Side-chain swaps in a minibinder against a Bacillaceae Toprim domain protein

The target is a Toprim domain-containing protein from Bacillaceae, and the sequence here may cover just one domain of it.

Target: MAKVFSEKVILVEGRSDKLKLLTILAEATEIVCTNGTISNVKLEEILSPLEELPIYAFLDSDKSGEQIRSVVRKVYPEAIHLYTNPVYGEVANTPLDVLASILQRAKIKVKKEFLS

The site runs from a helical stretch (Arg15, Ser16, Lys18, Leu19, Leu22, Thr23) through a loop (Leu25 to Thr29) to Glu30 on a strand, and includes Lys3, Phe5 and Ser6 near the N-terminus. The binder has 86 residues and faces the site mainly with helices 3 and 4.

Starting binder: PIEKLKTKEEKELFDMLINMSPKDLRDYSKYIMKNIDNLSKETVAMYFKVFVVLFEVLKKYGLSEEMADIAFEAAENLWKYMMKNQ

Here is the predicted structure of the unmutated complex.
Amino acid sequence: MAKVFSEKVILVEGRSDKLKLLTILAEATEIVCTNGTISNVKLEEILSPLEELPIYAFLDSDKSGEQIRSVVRKVYPEAIHLYTNPVYGEVANTPLDVLASILQRAKIKVKKEFLS
Amino acid sequence: PIEKLKTKEEKELFDMLINMSPKDLRDYSKYIMKNIDNLSKETVAMYFKVFVVLFEVLKKYGLSEEMADIAFEAAENLWKYMMKNQ
């Protein structure tokens, strides 16, 4: 039985995305990196220990991100999909206050200093 | 990403870390974690911020991958400590 450390899981593409989210989060959250496109099998491998938690997919607004979302929809149809504003294209290029606003609207706790 | 560092202390720490060898950076990060219970919450948060910026700079300019890996691991360990000890 895994220790209950996190209340939520957020799937992101890479380490830059993860560190940006860790900077703004105000609650214990498990952030998992796909590190590129991913198969059904690989996605289940990384998420199966965490599948009892609410799963969020916060991926880029490009072809790579949509491929990953497609896999997530098939394997975890209950997952919540978050999107950055297309003007930024990628989560990594999104300002921290914009990321914080997106997370807050999804009812994920973020640090006050990143909210306007 | 370096513009995110606001205080003199943050900037001086960043300058020290980016000029280390991978071995020295790894040893320093281990030292921080070994003594972390003796650090204030503010100091731990400062280390976290500086390691995040270090990672971002190393990745942005295509610098040492080994240093970037160390910075990422350090930042992640500091964050886990902060969440566990809120």
């Amino acid at each position: 039985m895994a220790k209950v450390f996190s209340e939520k899981v957020i799937l992101v593409e890479g380490r830059s995305d993860k560190l940006k989210l860790l900077t703004i989060l105000a609650e214990a959250t498990e952030i998992v990196c796909t590190n590129g496109t991913i198969s059904n099998v690989k996605l289940e491998e990384i998420l199966s220990p965490l599948e009892e938690l609410p799963i969020y997919a916060f991926l880029d607004s490009d072809k790579s991100g949509e491929q990953i979302r497609s896999v997530v929809r098939k394997v975890y149809p209950e997952a919540i999909h978050l999107y950055t504003n297309p003007v930024y294209g990628e989560v990594a290029n999104t300002p921290l206050d914009v990321l914080a606003s997106i997370l807050q609207r999804a009812k994920i706790k973020v640090k006050k200093e990143f909210l306007s | 990403p370096i513009e995110k560092l606001k205080t003199k202390e943050e900037k001086e720490l960043f300058d020290m870390l980016i000029n280390m060898s991978p071995k020295d950076l790894r040893d320093y990060s281990k030292y921080i974690m070994k003594n972390i219970d003796n650090l204030s919450k503010e100091t731990v948060a400062m280390y976290f911020k500086v390691f995040v910026v270090l990672f971002e700079v190393l990745k942005k300019y295509g610098l040492s991958e080994e240093m970037a890996d160390i910075a990422f691991e350090a930042a992640e360990n500091l964050w886990k400590y902060m969440m566990k000890n809120q």

All structures and outcomes here come from a prediction model, and none has been tested in the lab. Each round changes the binder and is compared with the template, meaning the best design so far.

Round 1. The swaps are Phe48→Tyr in helix 3 and Lys80→Leu in helix 4. Phe48 rests against target Leu22 and Thr23, while Lys80 only grazes target Phe5. The pair is expected to hurt, so the starting design remains the template. Tyr48 hydrogen-bonds to Thr23 but leaves Leu22, Leu80 finds no lasting partner, and binder Trp79 loses target Ala28 and Thr29. The lost nonpolar contact may outweigh the new hydrogen bonds, though neither swap can be blamed individually.

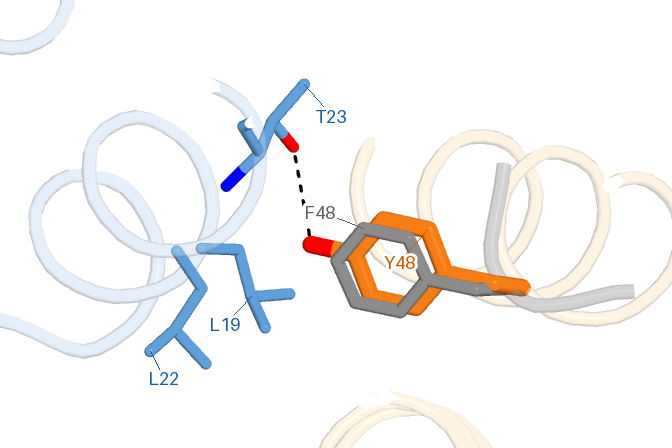
Phe48→Tyr beside target Leu19, Leu22 and Thr23, with the old side chain in gray, the new one in orange and target residues in blue. Throughout, dashed lines are the polar contacts of just the one model drawn; the text goes by what most predictions agree on, which may be fewer bonds.

Round 2. Lys80→Phe is tried alone, again replacing the lysine that skims target Phe5. By the model, this design is more likely to bind, and it becomes the template. Phe80 lies against target Met1, and binder Glu76 adds close contact with target Lys18. A broad ring probably covers the nonpolar groups around the target's N-terminus better than a flexible, charged chain does.

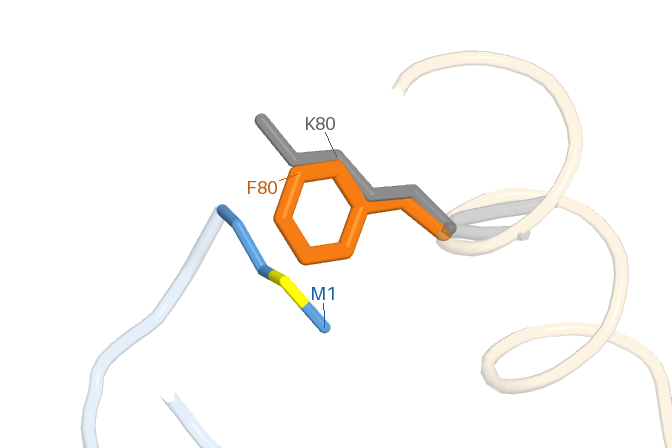
Lys80→Phe with target Met1.

Round 3. Met83→Ala shortens a residue near the end of helix 4 that touches target Phe5 and Glu27. The model expects this to hurt, and the swap is dropped. Ala83 makes no consistent contact, and binder Trp79 loses target Thr29. A lone methyl group seems too short to reach the loop.

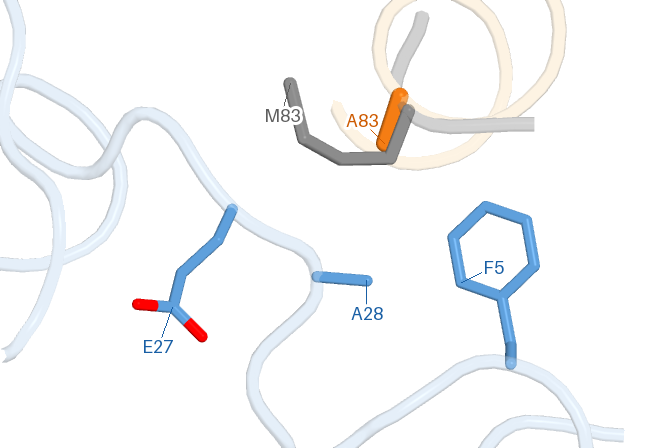
Met83→Ala with target Phe5, Glu27 and Ala28.

Round 4. Next is Trp79→Tyr in helix 4. The tryptophan sits against target Leu22, Leu25, Ala28 and Thr29 and hydrogen-bonds to the Leu22 backbone. The swap is expected to help and is carried forward. Tyr79 keeps both leucines and hydrogen-bonds to the backbone of Glu27 and Thr29, while binder Phe80 gains target Phe5 and binder Met83 gains target Ala26. The smaller ring plausibly lets this end of the helix settle better against the target.

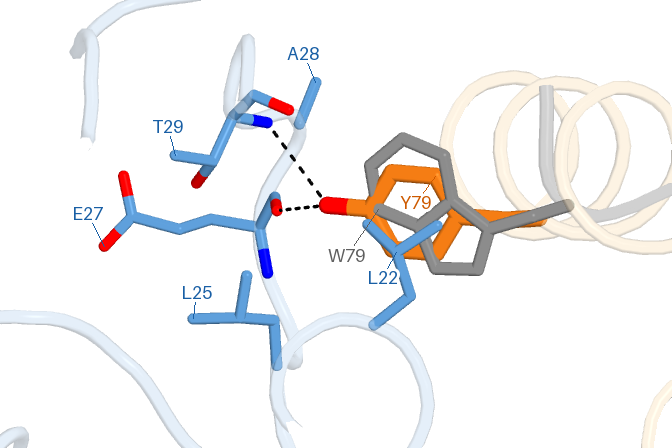
Trp79→Tyr among target Leu22, Leu25, Glu27, Ala28 and Thr29.

Round 5. Ile70→Leu changes a helix 4 residue that has no regular contact with the target. The result is less likely to bind, by the model, so the template stays. Leu70 does not reach the target either, and the contacts offer no explanation. The different branching may disturb the binder's own packing.

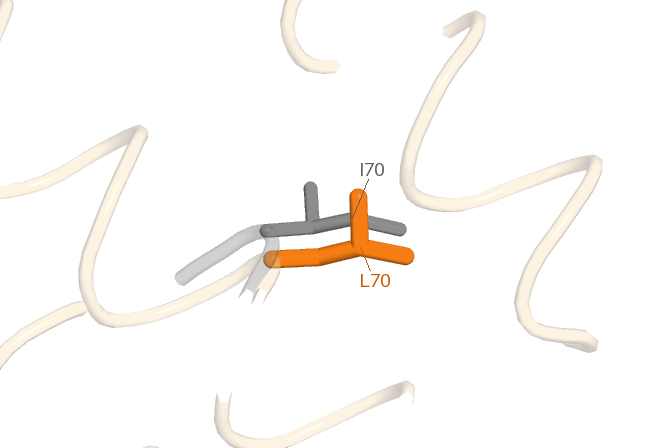
Ile70→Leu, with no target residue close enough to draw.

Round 6. Asp69→Asn and Phe80→Tyr come together in helix 4. Asp69 forms a salt bridge with target Arg15, and Phe80 now contacts target Ala2, Phe5 and Thr29. The model makes binding far less likely, and both are discarded. Asn69 keeps only a hydrogen bond to Arg15, and Tyr80 trades the old contacts for a hydrogen bond to target Lys18. Binder Tyr79 and Met83 also lose target Leu25 and Ala26, respectively. The hydroxyl may draw the ring off its patch, but this round cannot separate that from the lost charge.

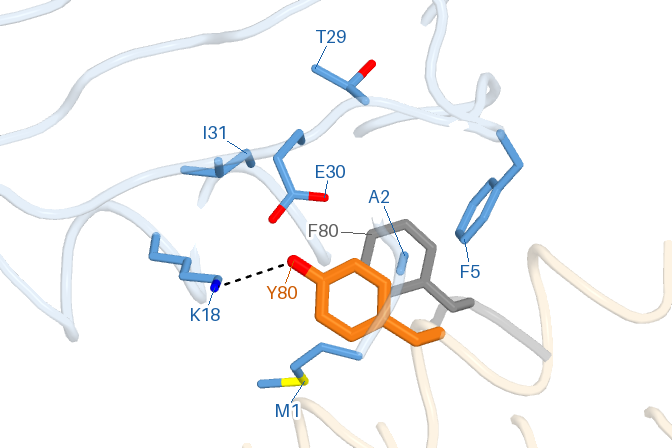
Phe80→Tyr with nearby target residues including Ala2, Phe5, Lys18 and Thr29.

Round 7. Met16→Ala is in helix 1, where the methionine has no lasting contact with the target. This is expected to hurt and is not kept. Ala16 makes no contact either, so the interface does not account for the result. Removing a large nonpolar side chain could weaken the binder's helical bundle.

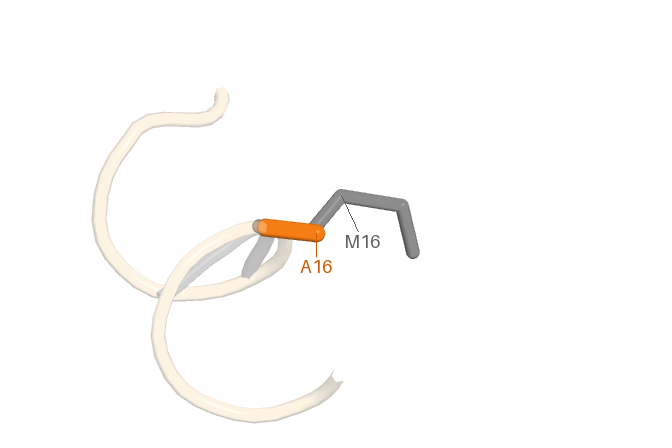
Met16→Ala, with no target residue within drawing range.

Round 8. The swaps are Tyr79→Phe and Met83→Ile. Tyr79 touches target Leu22 and Leu25 and hydrogen-bonds to the loop backbone, while Met83 lies along target Ala26, Glu27 and Ala28. By the model, the pair is less likely to bind, leaving the template unchanged. Phe79 keeps the leucines without the hydrogen bonds, and Ile83 touches the same loop residues as before. Binder Glu65 loses its salt bridge to target Arg15, and binder Phe80 loses target Phe5. From this round alone, either swap could be responsible.

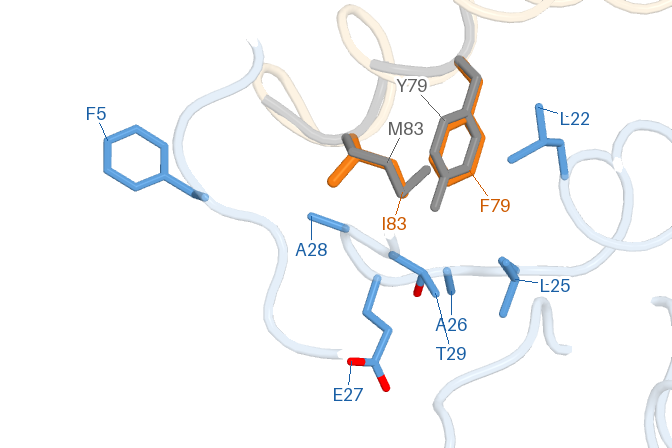
Tyr79→Phe and Met83→Ile with target Phe5, Leu22 and the loop from Leu25 to Thr29.

Round 9. Lys30→Glu reverses a charge in binder helix 2, at a position that does not engage the target. Predicted binding is about the same, and the template keeps its lysine. Glu30 on the binder finds no partner either, which suggests that a charge this far from the site matters little.

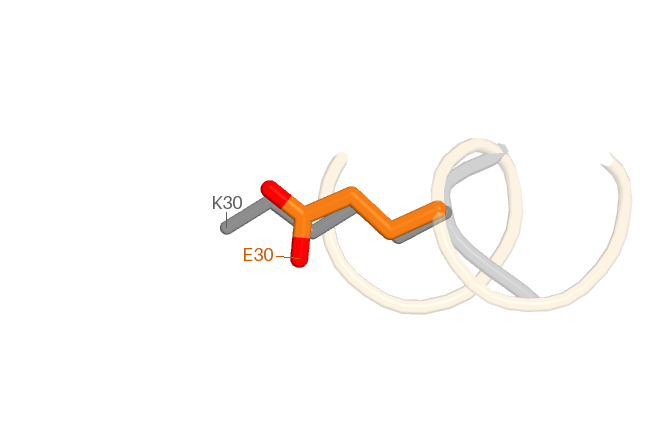
Lys30→Glu on the binder, with no target residue near enough to show.

Round 10. Glu65→Lys is paired with Ala75→Gly, both in helix 4. Glu65 forms a salt bridge with target Arg15, and Ala75 just brushes target Leu19. The pair is expected to hurt badly and is rejected. The model cannot place this binder on the target with confidence, so there are no new contacts to interpret. Lysine could repel Arg15 and glycine could loosen the helix, and either or both might be the cause.

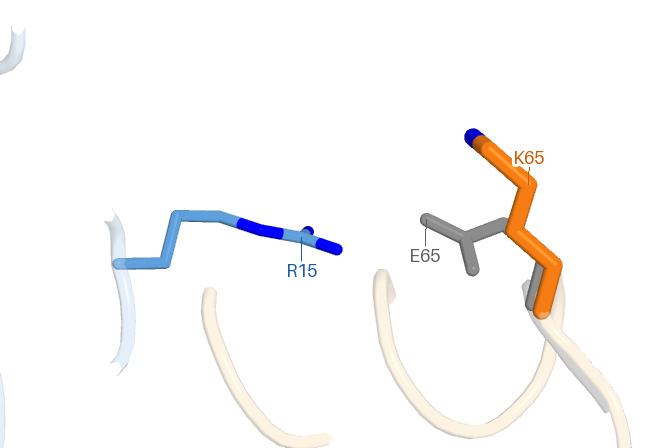
Glu65→Lys with target Arg15.

Round 11. Tyr79→Phe now comes alone, removing the hydroxyl from the ring that touches target Leu22 and Leu25 and hydrogen-bonds to the Glu27 and Thr29 backbone. The model sees essentially no difference, and Tyr79 stays. Phe79 holds both leucines and adds target Ala28. The ring therefore seems to matter more than the hydrogen bonds. It also points to Met83→Ile, alone or in combination, as the problem in round 8, perhaps because a β-branched side chain adapts poorly to the loop.

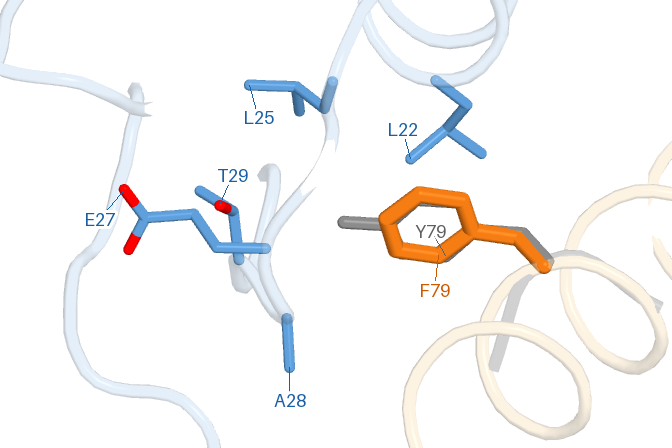
Tyr79→Phe among target Leu22, Leu25, Glu27, Ala28 and Thr29.

Round 12. Ala75→Leu and Glu76→Asp alter neighbors in helix 4. Ala75 lightly touches target Leu19, while Glu76 lies against target Lys18, forms a salt bridge with it and sits near the similarly charged target Glu30. This design is much less likely to bind, by the model, and is set aside. Leu75 still only skims Leu19, and Asp76 keeps the salt bridge but loses the snug contact. Binder Val52 and Glu56 now touch Leu19, hinting at a shifted fit. Extra bulk at 75 or shorter reach at 76 could explain the drop.

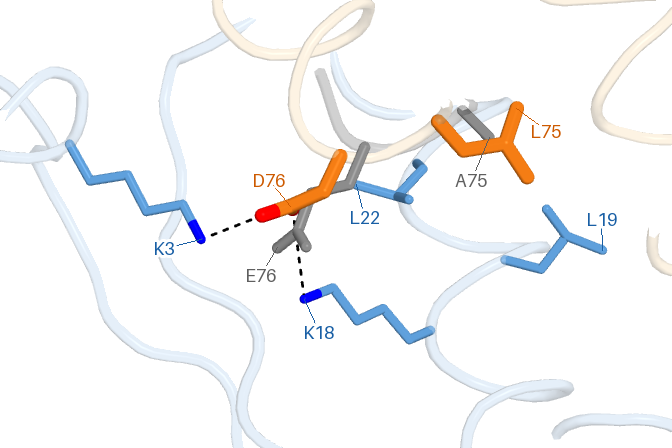
Ala75→Leu and Glu76→Asp with target Lys3, Lys18, Leu19 and Leu22.

Round 13. Met83→Tyr puts a ring where methionine runs along target Ala26, Glu27 and Ala28. The model expects it to hurt a great deal, so Met83 remains. Tyr83 keeps those contacts and adds a hydrogen bond to the target Leu25 backbone, but binder Tyr79 loses both Leu25 and its hydrogen bond to target Thr29. The rigid ring probably unsettles its neighbor's fit, at a cost the new bond does not repay.

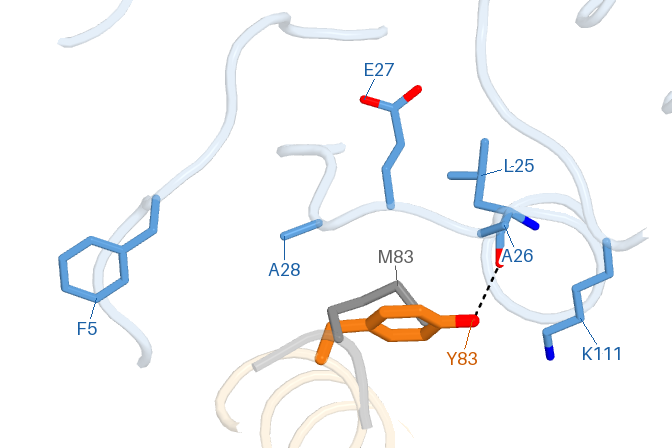
Met83→Tyr with target Phe5, Leu25, Ala26, Glu27, Ala28 and Lys111.

Round 14. Lys59→Glu in helix 3 comes with Phe72→Asp in helix 4. Lys59 sits near the positive charge of target Arg15, and Phe72 lies across target Arg15, Lys18 and Leu19. Together they are expected to help, and both enter the template. Glu59 forms a salt bridge with Arg15, and Asp72 stays against Arg15 while pairing with both it and Lys18. The ring's contact with Leu19 is gone, and binder Glu76 no longer lies snugly against Lys18. Better charge matching probably outweighs those losses, though the credit belongs to the pair.

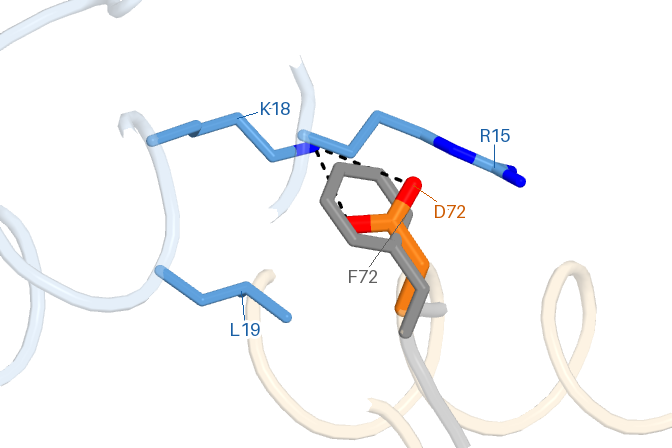
Phe72→Asp with target Arg15, Lys18 and Leu19.

Round 15. Tyr79→Ser replaces the ring that contacts target Leu22 and Leu25 and hydrogen-bonds to the loop backbone. Binding becomes far less likely, by the model, and tyrosine is retained. Ser79 touches only Leu22. Binder Met83 picks up target Leu25, but binder Phe80 loses target Ala28 and binder Glu65 loses its salt bridge to target Arg15. Serine presumably leaves the space beside the leucines unfilled, which fits the idea that the ring does the work.

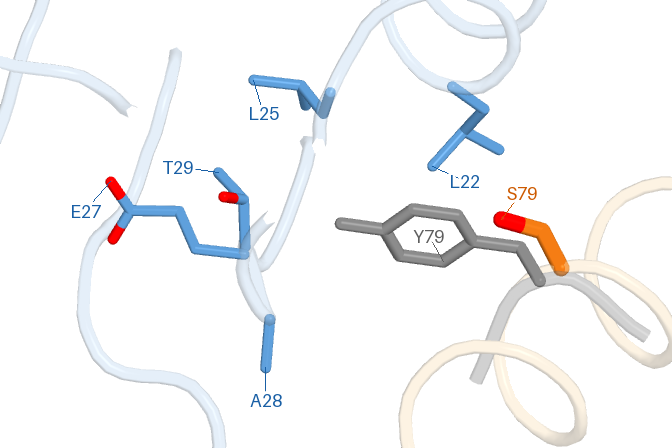
Tyr79→Ser among target Leu22, Leu25, Glu27, Ala28 and Thr29.

Round 16. Ala74→Met enlarges a helix 4 residue that makes no sustained contact with the target. It is expected to be roughly neutral and is not adopted. Met74 gains no target partner, so its added bulk is probably accommodated away from the interface.

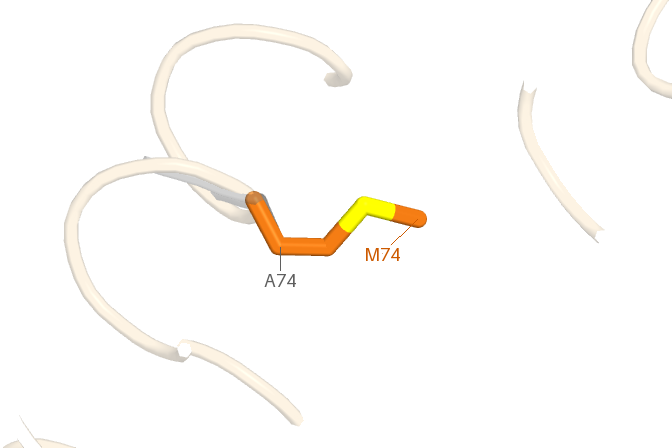
Ala74→Met, with no target residue close enough to appear.

Round 17. Glu42→Ser removes a charge from helix 3, at a position with no persistent target contact. The model finds binding about as likely as before, and the template stands. Ser42 also stays clear of the target. Binder Glu65 loses its salt bridge to target Arg15 at no evident cost, perhaps because other acidic residues now surround that arginine.

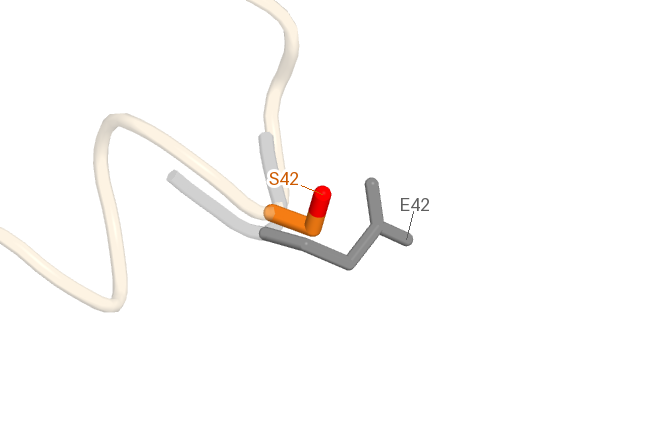
Glu42→Ser, with no target residue near enough to draw.

Round 18. Glu3→His in the binder's N-terminal loop is combined with Asp69→Ser in helix 4. Glu3 has no regular target partner, whereas Asp69 forms a salt bridge with target Arg15. Little change in binding is expected, and neither swap is kept. His3 stays out of contact, Ser69 only grazes Arg15, and binder Asp72 loses its bridge to that arginine. Binder Phe80 trades target Lys3 for Ala2. The acidic cluster appears to have some redundancy. That casts suspicion on Tyr80 in round 6, although that earlier template had fewer acidic residues here.

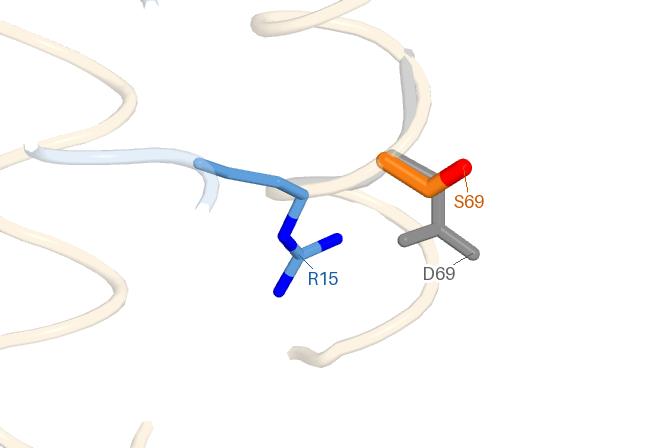
Asp69→Ser with target Arg15.

The best design overall is the template from round 14, carrying Lys59→Glu, Phe72→Asp, Trp79→Tyr and Lys80→Phe. By the model, it is far more likely to bind than the starting design, and its interface is predicted with confidence.

Final binder: PIEKLKTKEEKELFDMLINMSPKDLRDYSKYIMKNIDNLSKETVAMYFKVFVVLFEVLEKYGLSEEMADIADEAAENLYFYMMKNQ

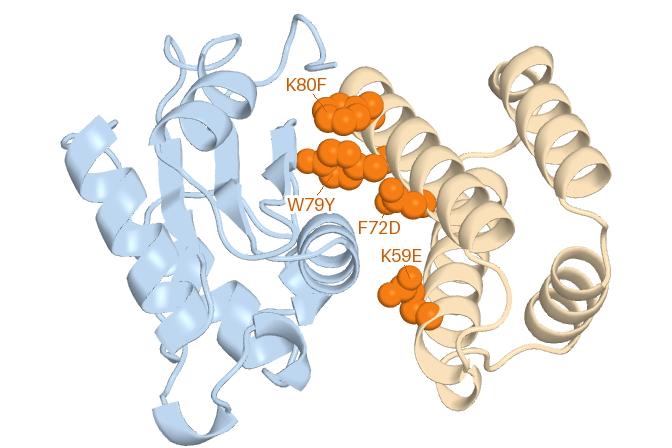
The whole final complex, with the target in pale blue, the binder in pale orange and the side chains that differ from the start as orange spheres.

So what does this target want? Around its Arg15 and Lys18, the predictions favor acidic side chains. Binder Glu59, Glu65, Asp69 and Asp72 pair with Arg15, and Asp72 and Glu76 pair with Lys18. Not every bridge seems essential, but positive charge is best kept away. Beside this patch, binder Phe48, Val52 and Phe55 give nonpolar cover to target Leu19, Leu22 and Thr23.

At the loop, the predictions favor shape and nonpolar contact over extra hydrogen bonds. Binder position 79 wants a six-membered aromatic ring against target Leu22 and Leu25: Tyr and Phe do about equally well, Trp less well and Ser much worse. Position 80 suits Phe, which covers target Lys3, Phe5, Ala28 and Thr29. Position 83 suits a long, flexible Met along target Ala26 to Ala28, so avoid Ala, Tyr and probably Ile there. Binder Lys84 and Gln86 complete this edge, contacting target Phe5 and the Ala26 backbone, respectively.

The predictions also favor leaving binder Met16 and Ile70 alone, even though neither is a target contact. Tyr at 48 or 80, Lys at 65, Gly or Leu at 75 and Asp at 76 all call for caution, though each was tried only alongside another swap.